# Reading a nanobody interface with a bacterial RNA methyltransferase

Target, a bacterial RNA methyltransferase: MPYDPGLAERLGAVVSRKSGMVEKKMFGGIGWMLNGNMCVGVYKDFLIIRVGEKKSASLSDEDGVRPMDITGKPMKGWLMVSPDGYEEDKALKNFGKAAVDFVKTLPEKE

Starting nanobody, numbered sequentially along the chain: QVQLQESGGGLVQPGGSLRLSCAASGFTFGRFWMNWVRQAPGEGREWVSSIDPDSDYIYYADSVKGRFTIARDNVKNTLYLLMDSLKSDDTAVYYCARTDFDPERDRFYFASWGQGTQVTVSS

The two are predicted to dock like this:
């Protein structure tokens, strides 16, 4: 698998019941789109979350949290979380909720 | 202009070895996650391996674990794939690719620009 299937299963359980959430497989990863906007995902063994600039700032010092910079530069409002940061189920749920809370305020896409 | 140029392919016997190279230019190579993907005749592209900018996070497809080694040289802007214990199933065109993000579709993808390099493992 090009991404951690255990993390993907755990993350799906956190977010899949939200109305408007659609799972999409990608080359090299898997994402969950809320009303057409990417909300959370898995890239290799990193958790990807879109939480907006305010929440990104407040979460930046948490264990395992780093800028989303897979594309060669930090993407504002996006974070990556290493296994240390999402090891606990409560932490994973909190990251998932933070992303859902932000992305649900965005205009529908596609 | 972004360029990726693959080389080092060829015809090898089962159990043989090859070292693929990918010369990069037109972007800041050392900042990007880099990937090898392959395409066998009549099939879609298959992800092979990934490496982060600092070589701290390295990943392999299950089909190549223990046989292939990805590496990078950020001074020479070059990505490598050392392939050992080659099998007929490894026959494919190999492409190097940069991890990119499509903001219109909100998706990560592997971006490739080269012609690829043919690896043929004959029994």
């Amino acid at each position: 698998m090009p991404y951690d299937p255990g993390l993907a299963e755990r993350l799906g359980a956190v977010v899949s019941r939200k109305s408007g959430m659609v799972e999409k497989k990608m080359f090299g990863g898997i994402g969950w789109m809320l009303n057409g906007n990417m909300c959370v995902g898995v890239y290799k063994d990193f958790l990807i979350i879109r939480v907006g600039e305010k929440k990104s700032a407040s979460l930046s010092d948490e264990d395992g949290v780093r800028p989303m910079d897979i594309t060669g530069k930090p993407m504002k409002g996006w974070l990556m979380v290493s296994p240390d940061g999402y090891e606990e189920d409560k932490a994973l749920k909190n990251f998932g909720k933070a992303a859902v809370d932000f992305v649900k305020t965005l205009p529908e896409k596609e | 202009q972004v360029q990726l140029q693959e080389s080092g392919g060829g015809l090898v016997q089962p159990g043989g070895s090859l070292r693929l190279s990918c010369a990069a230019s037109g972007f800041t190579f050392g900042r990007f996650w880099m990937n090898w993907v392959r395409q066998a005749p009549g099939e879609g592209r298959e992800w092979v391996s990934s490496i982060d900018p600092d070589s701290d996070y390295i990943y392999y497809a299950d089909s190549v674990k223990g046989r292939f080694t990805i590496a990078r040289d950020n001074v020479k802007n070059t990505l490598y794939l050392l392939m050992d214990s080659l099998k007929s199933d490894d026959t494919a065109v190999y492409y190097c690719a940069r991890t990119d993000f499509d903001p219109e579709r909100d998706r990560f993808y592997f971006a490739s620009w080269g012609q690829g390099t043919q690896v043929t493992v004959s029994s």

All structures and effects on binding described here were computed, not measured in an experiment.

## CDR2 and the ends of CDR3

The first step, Y57S with D100L, was computed to be unfavorable. Binder Tyr57 in CDR2 had rested against target Phe46, while Asp100 in CDR3 only grazed target Thr71. The variant could not be placed reliably, but serine's inability to replace an aromatic ring offered a plausible reason.

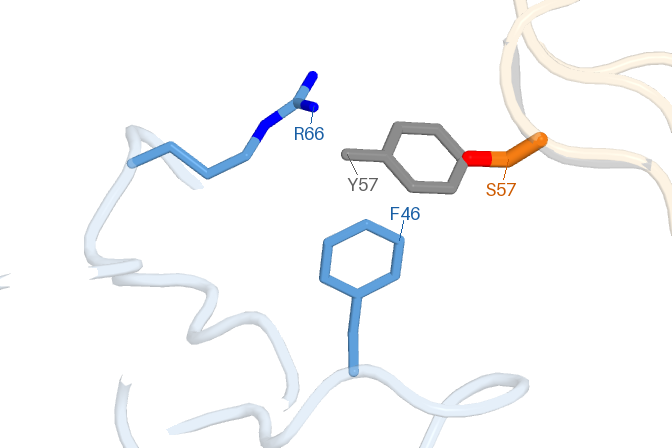
Y57S near target Phe46 and Arg66, with the variant overlaid on the earlier pose (old side chain gray, new one orange, target residues blue). Throughout, dashed lines are the polar contacts of just the one model drawn; only those that persist from model to model count as bonds in the text.

Combining Y57F, Y109T and F110I reduced predicted binding. Phenylalanine retained the ring that had met target Phe46, but CDR3 gave up the rings of Tyr109, which had brushed target Phe27, and Phe110, which had lain against target Phe27 and Gly28. No dependable pose emerged, and no single replacement could be blamed.

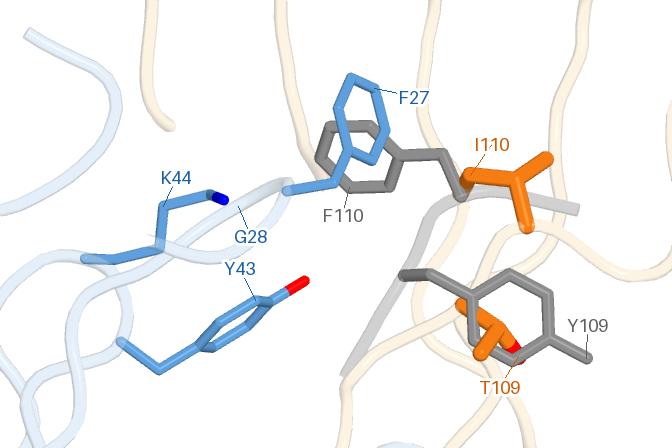
F110I and Y109T with target Phe27, Gly28, Tyr43 and Lys44.

## CDR3 and the target's methionines

With E104D and F108M, the nanobody was predicted to bind worse. Its Glu104 had scarcely reached target Lys109, whereas Phe108 had sat against target Met38, Met68 and Thr71. Flexible methionine may have suited that largely nonpolar patch less well, though the new pose was uncertain.

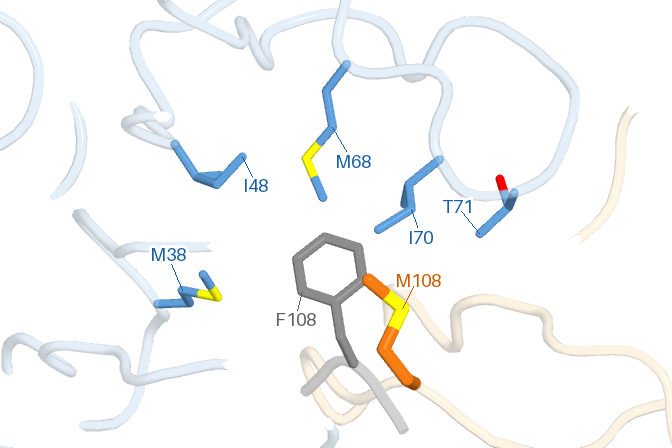
F108M among target Met38, Met68, Ile70 and Thr71.

The step pairing F32N with F108I improved predicted binding, and this variant became the parent sequence. In CDR1, Phe32 had leaned on target Thr71 and Gly72; Asn32 instead hydrogen-bonded to the Thr71 backbone. Binder Ile108 stayed against target Met68 but exchanged Met38 and Thr71 for Tyr43 and Ile70. An amide suited the loop backbone and a branched hydrocarbon suited the nonpolar patch, so either could have supplied the gain.

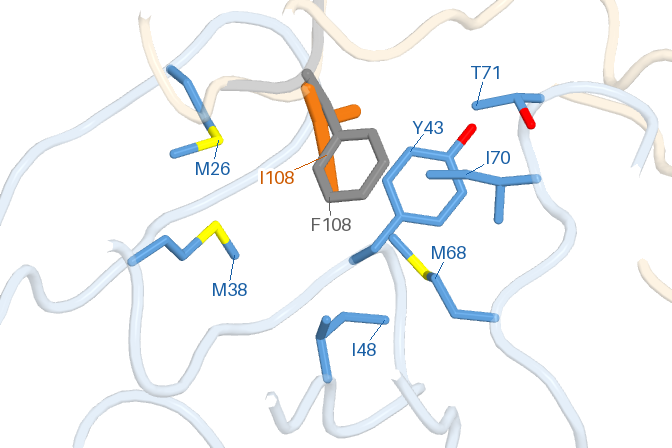
F108I with target Met38, Tyr43, Met68, Ile70 and Thr71.

## CDR1 and the middle of CDR3

W33F together with D106Q was computed to be unfavorable. Binder Trp33 had spanned target Tyr43, Phe46 and Ile70. Binder Asp106 had touched target Met38, hydrogen-bonded to its backbone and formed salt bridges with Arg50 and Lys109. The smaller ring or the lost charge might have mattered, but there was no trustworthy pose to inspect.

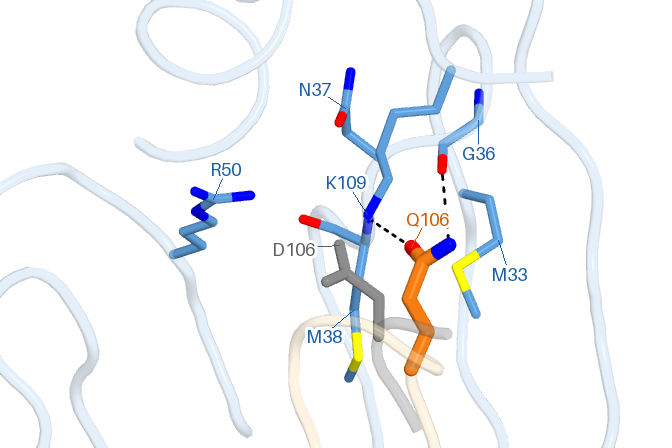
D106Q near target Met38, Arg50 and Lys109.

D106L alone left predicted binding essentially unchanged and was not kept. Leucine surrendered the polar contacts and settled against target Lys24, Met26, Gly31, Met33 and Met38. Elsewhere, binder Asp52 gained a salt bridge to target Arg66, and Phe101 reached target Met38 and Met68. The binder's Asn32 lost its hydrogen bond, while its Val37 and Arg45 left target Phe27. These gains and losses apparently balanced.

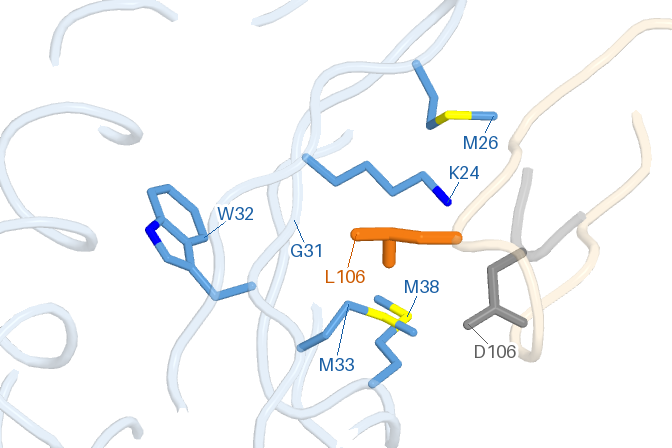
D106L near target Lys24, Met26, Met33 and Met38, with the old binder overlaid on the new pose.

The CDR1 replacements R31T, N32L and W33V sharply reduced predicted binding. In the parent sequence, Arg31 had touched target Gly72, Asn32 had bonded to target Thr71, and Trp33 had covered target Tyr43, Phe46 and Ile70. The new pose was unresolved, but a leucine side chain could not hydrogen-bond, and valine offered far less surface than tryptophan.

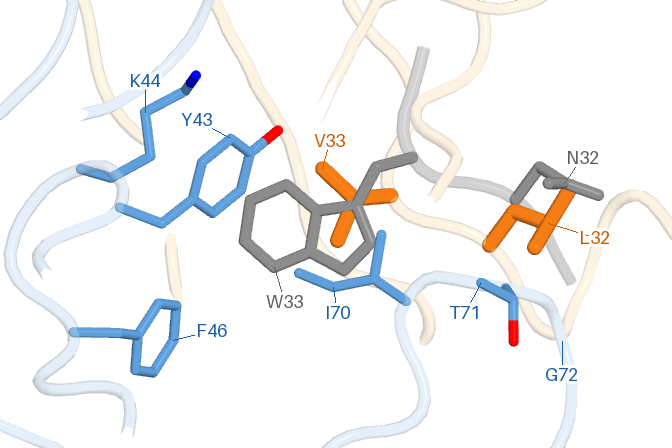
W33V and N32L with target Tyr43, Phe46, Ile70 and Thr71.

## Around target Tyr43 and Phe46

With T99I, near the start of CDR3, the design was predicted to bind worse. Like threonine, isoleucine contacted target Tyr43 and Ile70, but it could not keep the hydrogen bond to Tyr43. Binder Phe101 gained target Met38 and Met68, and Pro103 gained target Met75, while the Asn32 bond and the Val37 and Arg45 contacts with target Phe27 disappeared. This isolated replacement suggested that Tyr43 preferred a polar partner here.

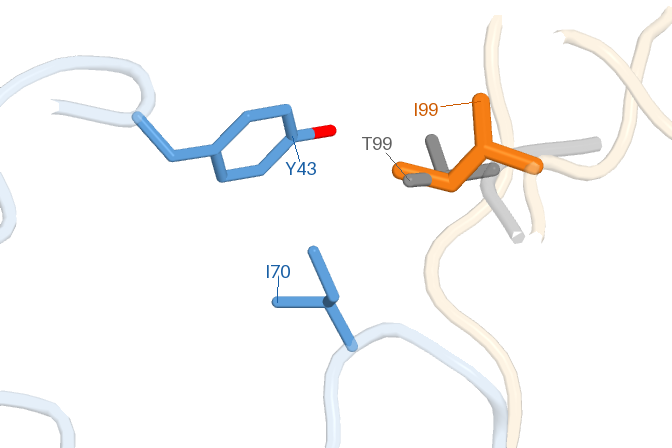
T99I beside target Tyr43 and Ile70.

The step combining Y57L, D100Y and D106Y was computed to be strongly unfavorable. It removed the ring facing target Phe46 and put bulky tyrosines where aspartates had skimmed target Thr71 and paired with Arg50 and Lys109. No reliable pose resulted. Since D106L had been tolerated, losing that charge seemed an insufficient explanation.

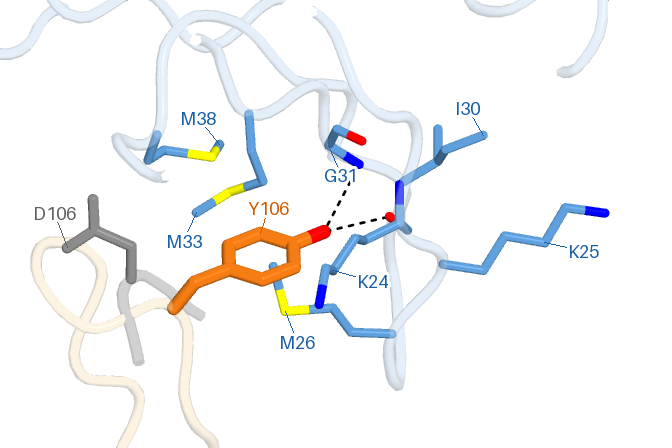
D106Y near target Lys24, Met26, Met33 and Met38.

R31H with T99V reduced predicted binding. Histidine preserved the contact with target Gly72, but valine made no hydrogen bond and only grazed target Tyr43, Ile70 and Thr71. The binder also lost its Asn32 bond and the Arg45 contact with target Phe27. Valine's resemblance to threonine pointed again to the missing hydroxyl, although His31 could have contributed.

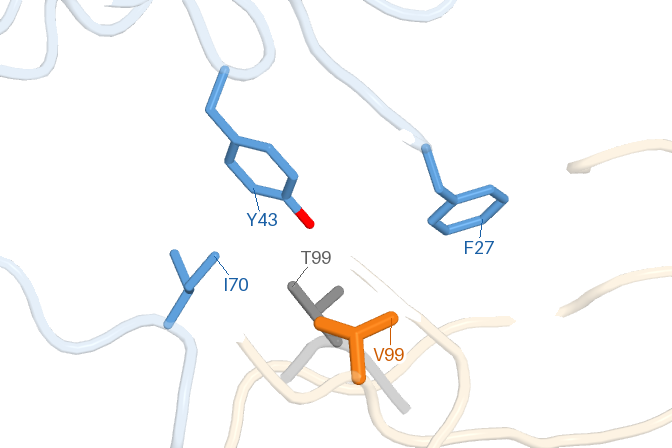
T99V with target Phe27, Tyr43 and Ile70.

Carrying Y57E and Y59I in CDR2, the nanobody was predicted to bind far worse. Its Tyr57 had met target Phe46, while Tyr59 had lain along target Lys44 and Asp45, hydrogen-bonding to the latter. The variant's placement was uncertain, but losing both rings and bringing a negative charge near Asp45 were plausible costs.

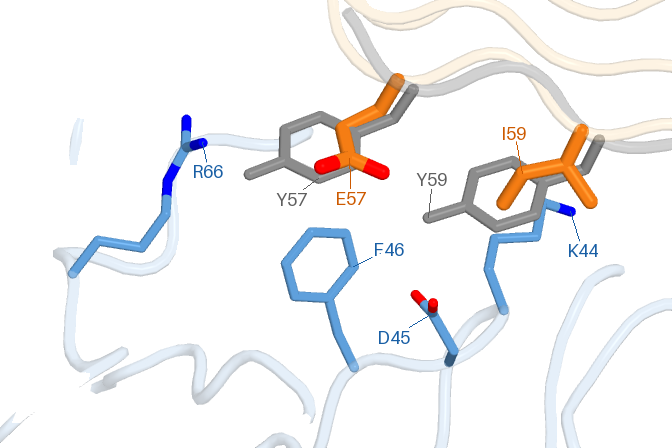
Y59I and Y57E near target Lys44, Asp45, Phe46 and Arg66.

T99D greatly improved predicted binding and entered the parent sequence. Aspartate kept the hydrogen bond and contact with target Tyr43 while releasing Ile70. Binder Ser50 added contact with target Lys44, and Phe101 with target Met38 and Met68. Meanwhile, binder Pro103 lost its backbone bond to target Lys109, and Asp106 let go of target Met38.

A carboxylate may have accepted the tyrosine's hydrogen bond more strongly than threonine did, consistent with the poorer isoleucine and valine variants. The contacts alone did not explain so large a gain, since Phe101 had found the same partners in earlier steps without an overall benefit.

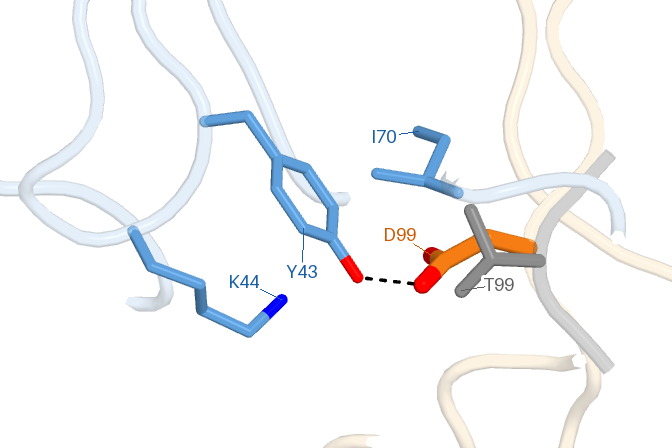
T99D beside target Tyr43, Lys44 and Ile70.

## The nonpolar surface and its borders

Together, R31Y, Y59P and F101L were computed to be highly unfavorable. Binder Arg31 had adjoined target Gly72, Tyr59 had engaged target Lys44 and Asp45, and Phe101 had nestled among target Met38, Met68, Ile70, Met75 and Trp78. Proline may have disturbed the binder's backbone and leucine underfilled the patch, but no credible pose was available to check.

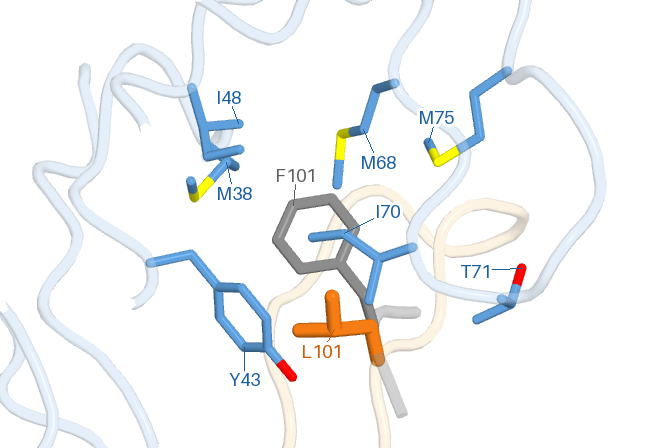
F101L among target Met38, Met68, Ile70 and Met75.

After W33L and F110Y, predicted binding was greatly reduced. Leucine shrank the side chain that had covered target Tyr43, Phe46 and Ile70, and tyrosine added a hydroxyl to the ring that had met target Phe27 and Gly28. The pose was again uncertain. Every variant lacking binder Trp33 had fared worse, though each carried other replacements too.

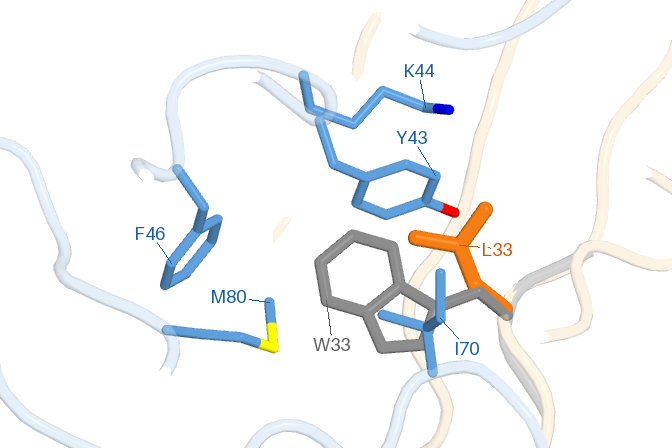
W33L near target Tyr43, Phe46, Ile70 and Met80, with the variant overlaid on the earlier pose.

With S50T, R107E and I108F, the design was predicted to bind better and became the parent sequence. Thr50 in CDR2 preserved serine's hydrogen bond and contact with target Lys44. Binder Arg107 had by then lacked a steady partner, whereas Glu107 touched target Met26 and formed a salt bridge with Lys24, matching its positive charge.

Binder Ile108 had come to rest on target Met26 and Met38; the restored phenylalanine kept both and added Met68, Ile70, Met75 and Trp78. Binder Phe101 withdrew from target Met38, Met68 and Ile70, while binder Trp33, Trp47 and Asp99 gained target Met80, Lys44 and Ile70, respectively. Both removing and restoring Phe108 had accompanied gains, so its own contribution remained unsettled.

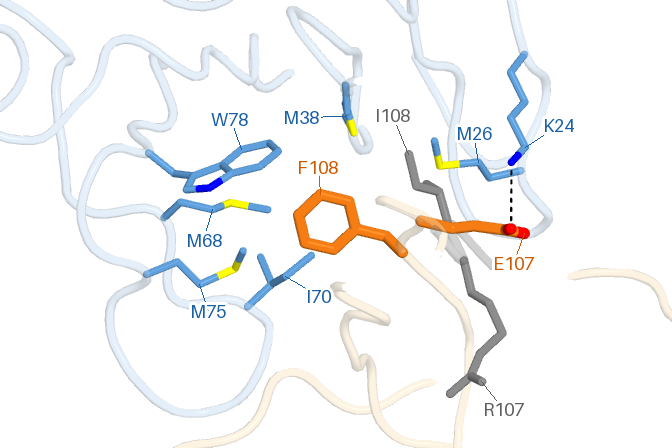
I108F and R107E with target Lys24, Met26, Met38, Met68 and Trp78.

## The loop around target Thr71

N32Q left predicted binding about the same, and the parent sequence stood. Asparagine had hydrogen-bonded to the backbone of target Thr71; the longer glutamine bonded to that of Ile70 and leaned on Thr71. One backbone partner appeared as useful as the other.

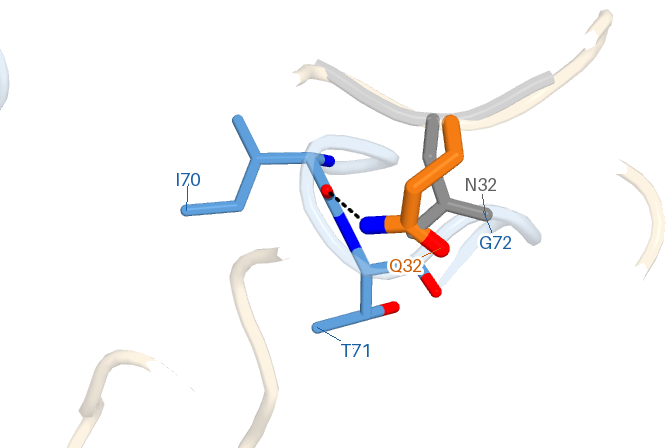
N32Q beside target Ile70, Thr71 and Gly72.

D100Q was computed to be roughly neutral and was not carried forward. Both side chains merely brushed target Thr71, suggesting little role for this charge. Binder Asn32 lost its bond to Thr71 without an evident net cost.

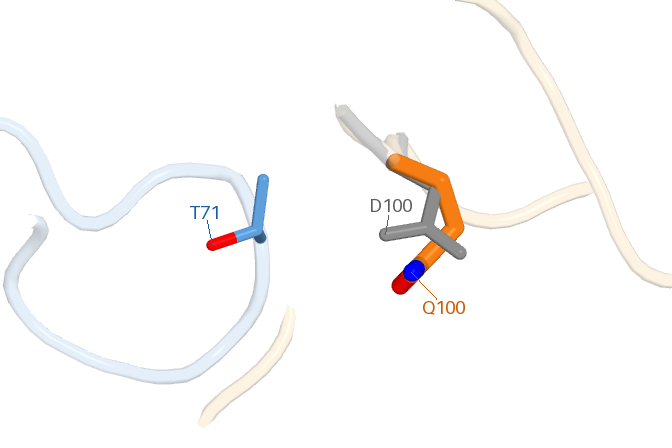
D100Q beside target Thr71.

## The whole interface

The best design carried F32N, S50T, T99D and R107E, with position 108 back at phenylalanine. Its interface was modelled with confidence, and it was predicted to bind far better than the starting nanobody.

Final sequence: QVQLQESGGGLVQPGGSLRLSCAASGFTFGRNWMNWVRQAPGEGREWVSTIDPDSDYIYYADSVKGRFTIARDNVKNTLYLLMDSLKSDDTAVYYCARDDFDPERDEFYFASWGQGTQVTVSS

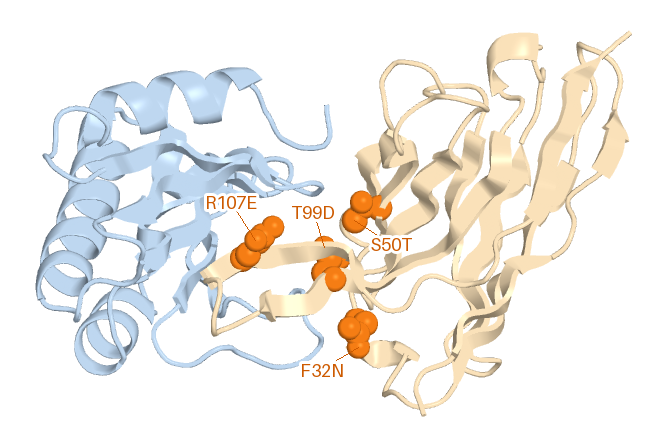
The final complex, with the target pale blue, the binder pale orange and side chains that differ from the start as orange spheres.

The predictions most clearly favored aspartate at binder position 99, hydrogen-bonded to target Tyr43. On evidence from combined replacements, they also favored aromatic coverage: Trp33 and Tyr57 around target Phe46, Tyr59 by target Asp45, Phe101 on the methionine-rich patch and Phe110 on target Phe27. Position 108 suited phenylalanine or isoleucine, depending on context. The favored design also offered target Lys44 a small hydroxyl side chain at 50, and target Lys24 an acid at 107.

There was room for either amide at binder position 32, glutamine at 100 and leucine at 106. The predictions argued against nonpolar side chains at 99, and against combinations that stripped the rings from 33, 57, 59, 101 or 110.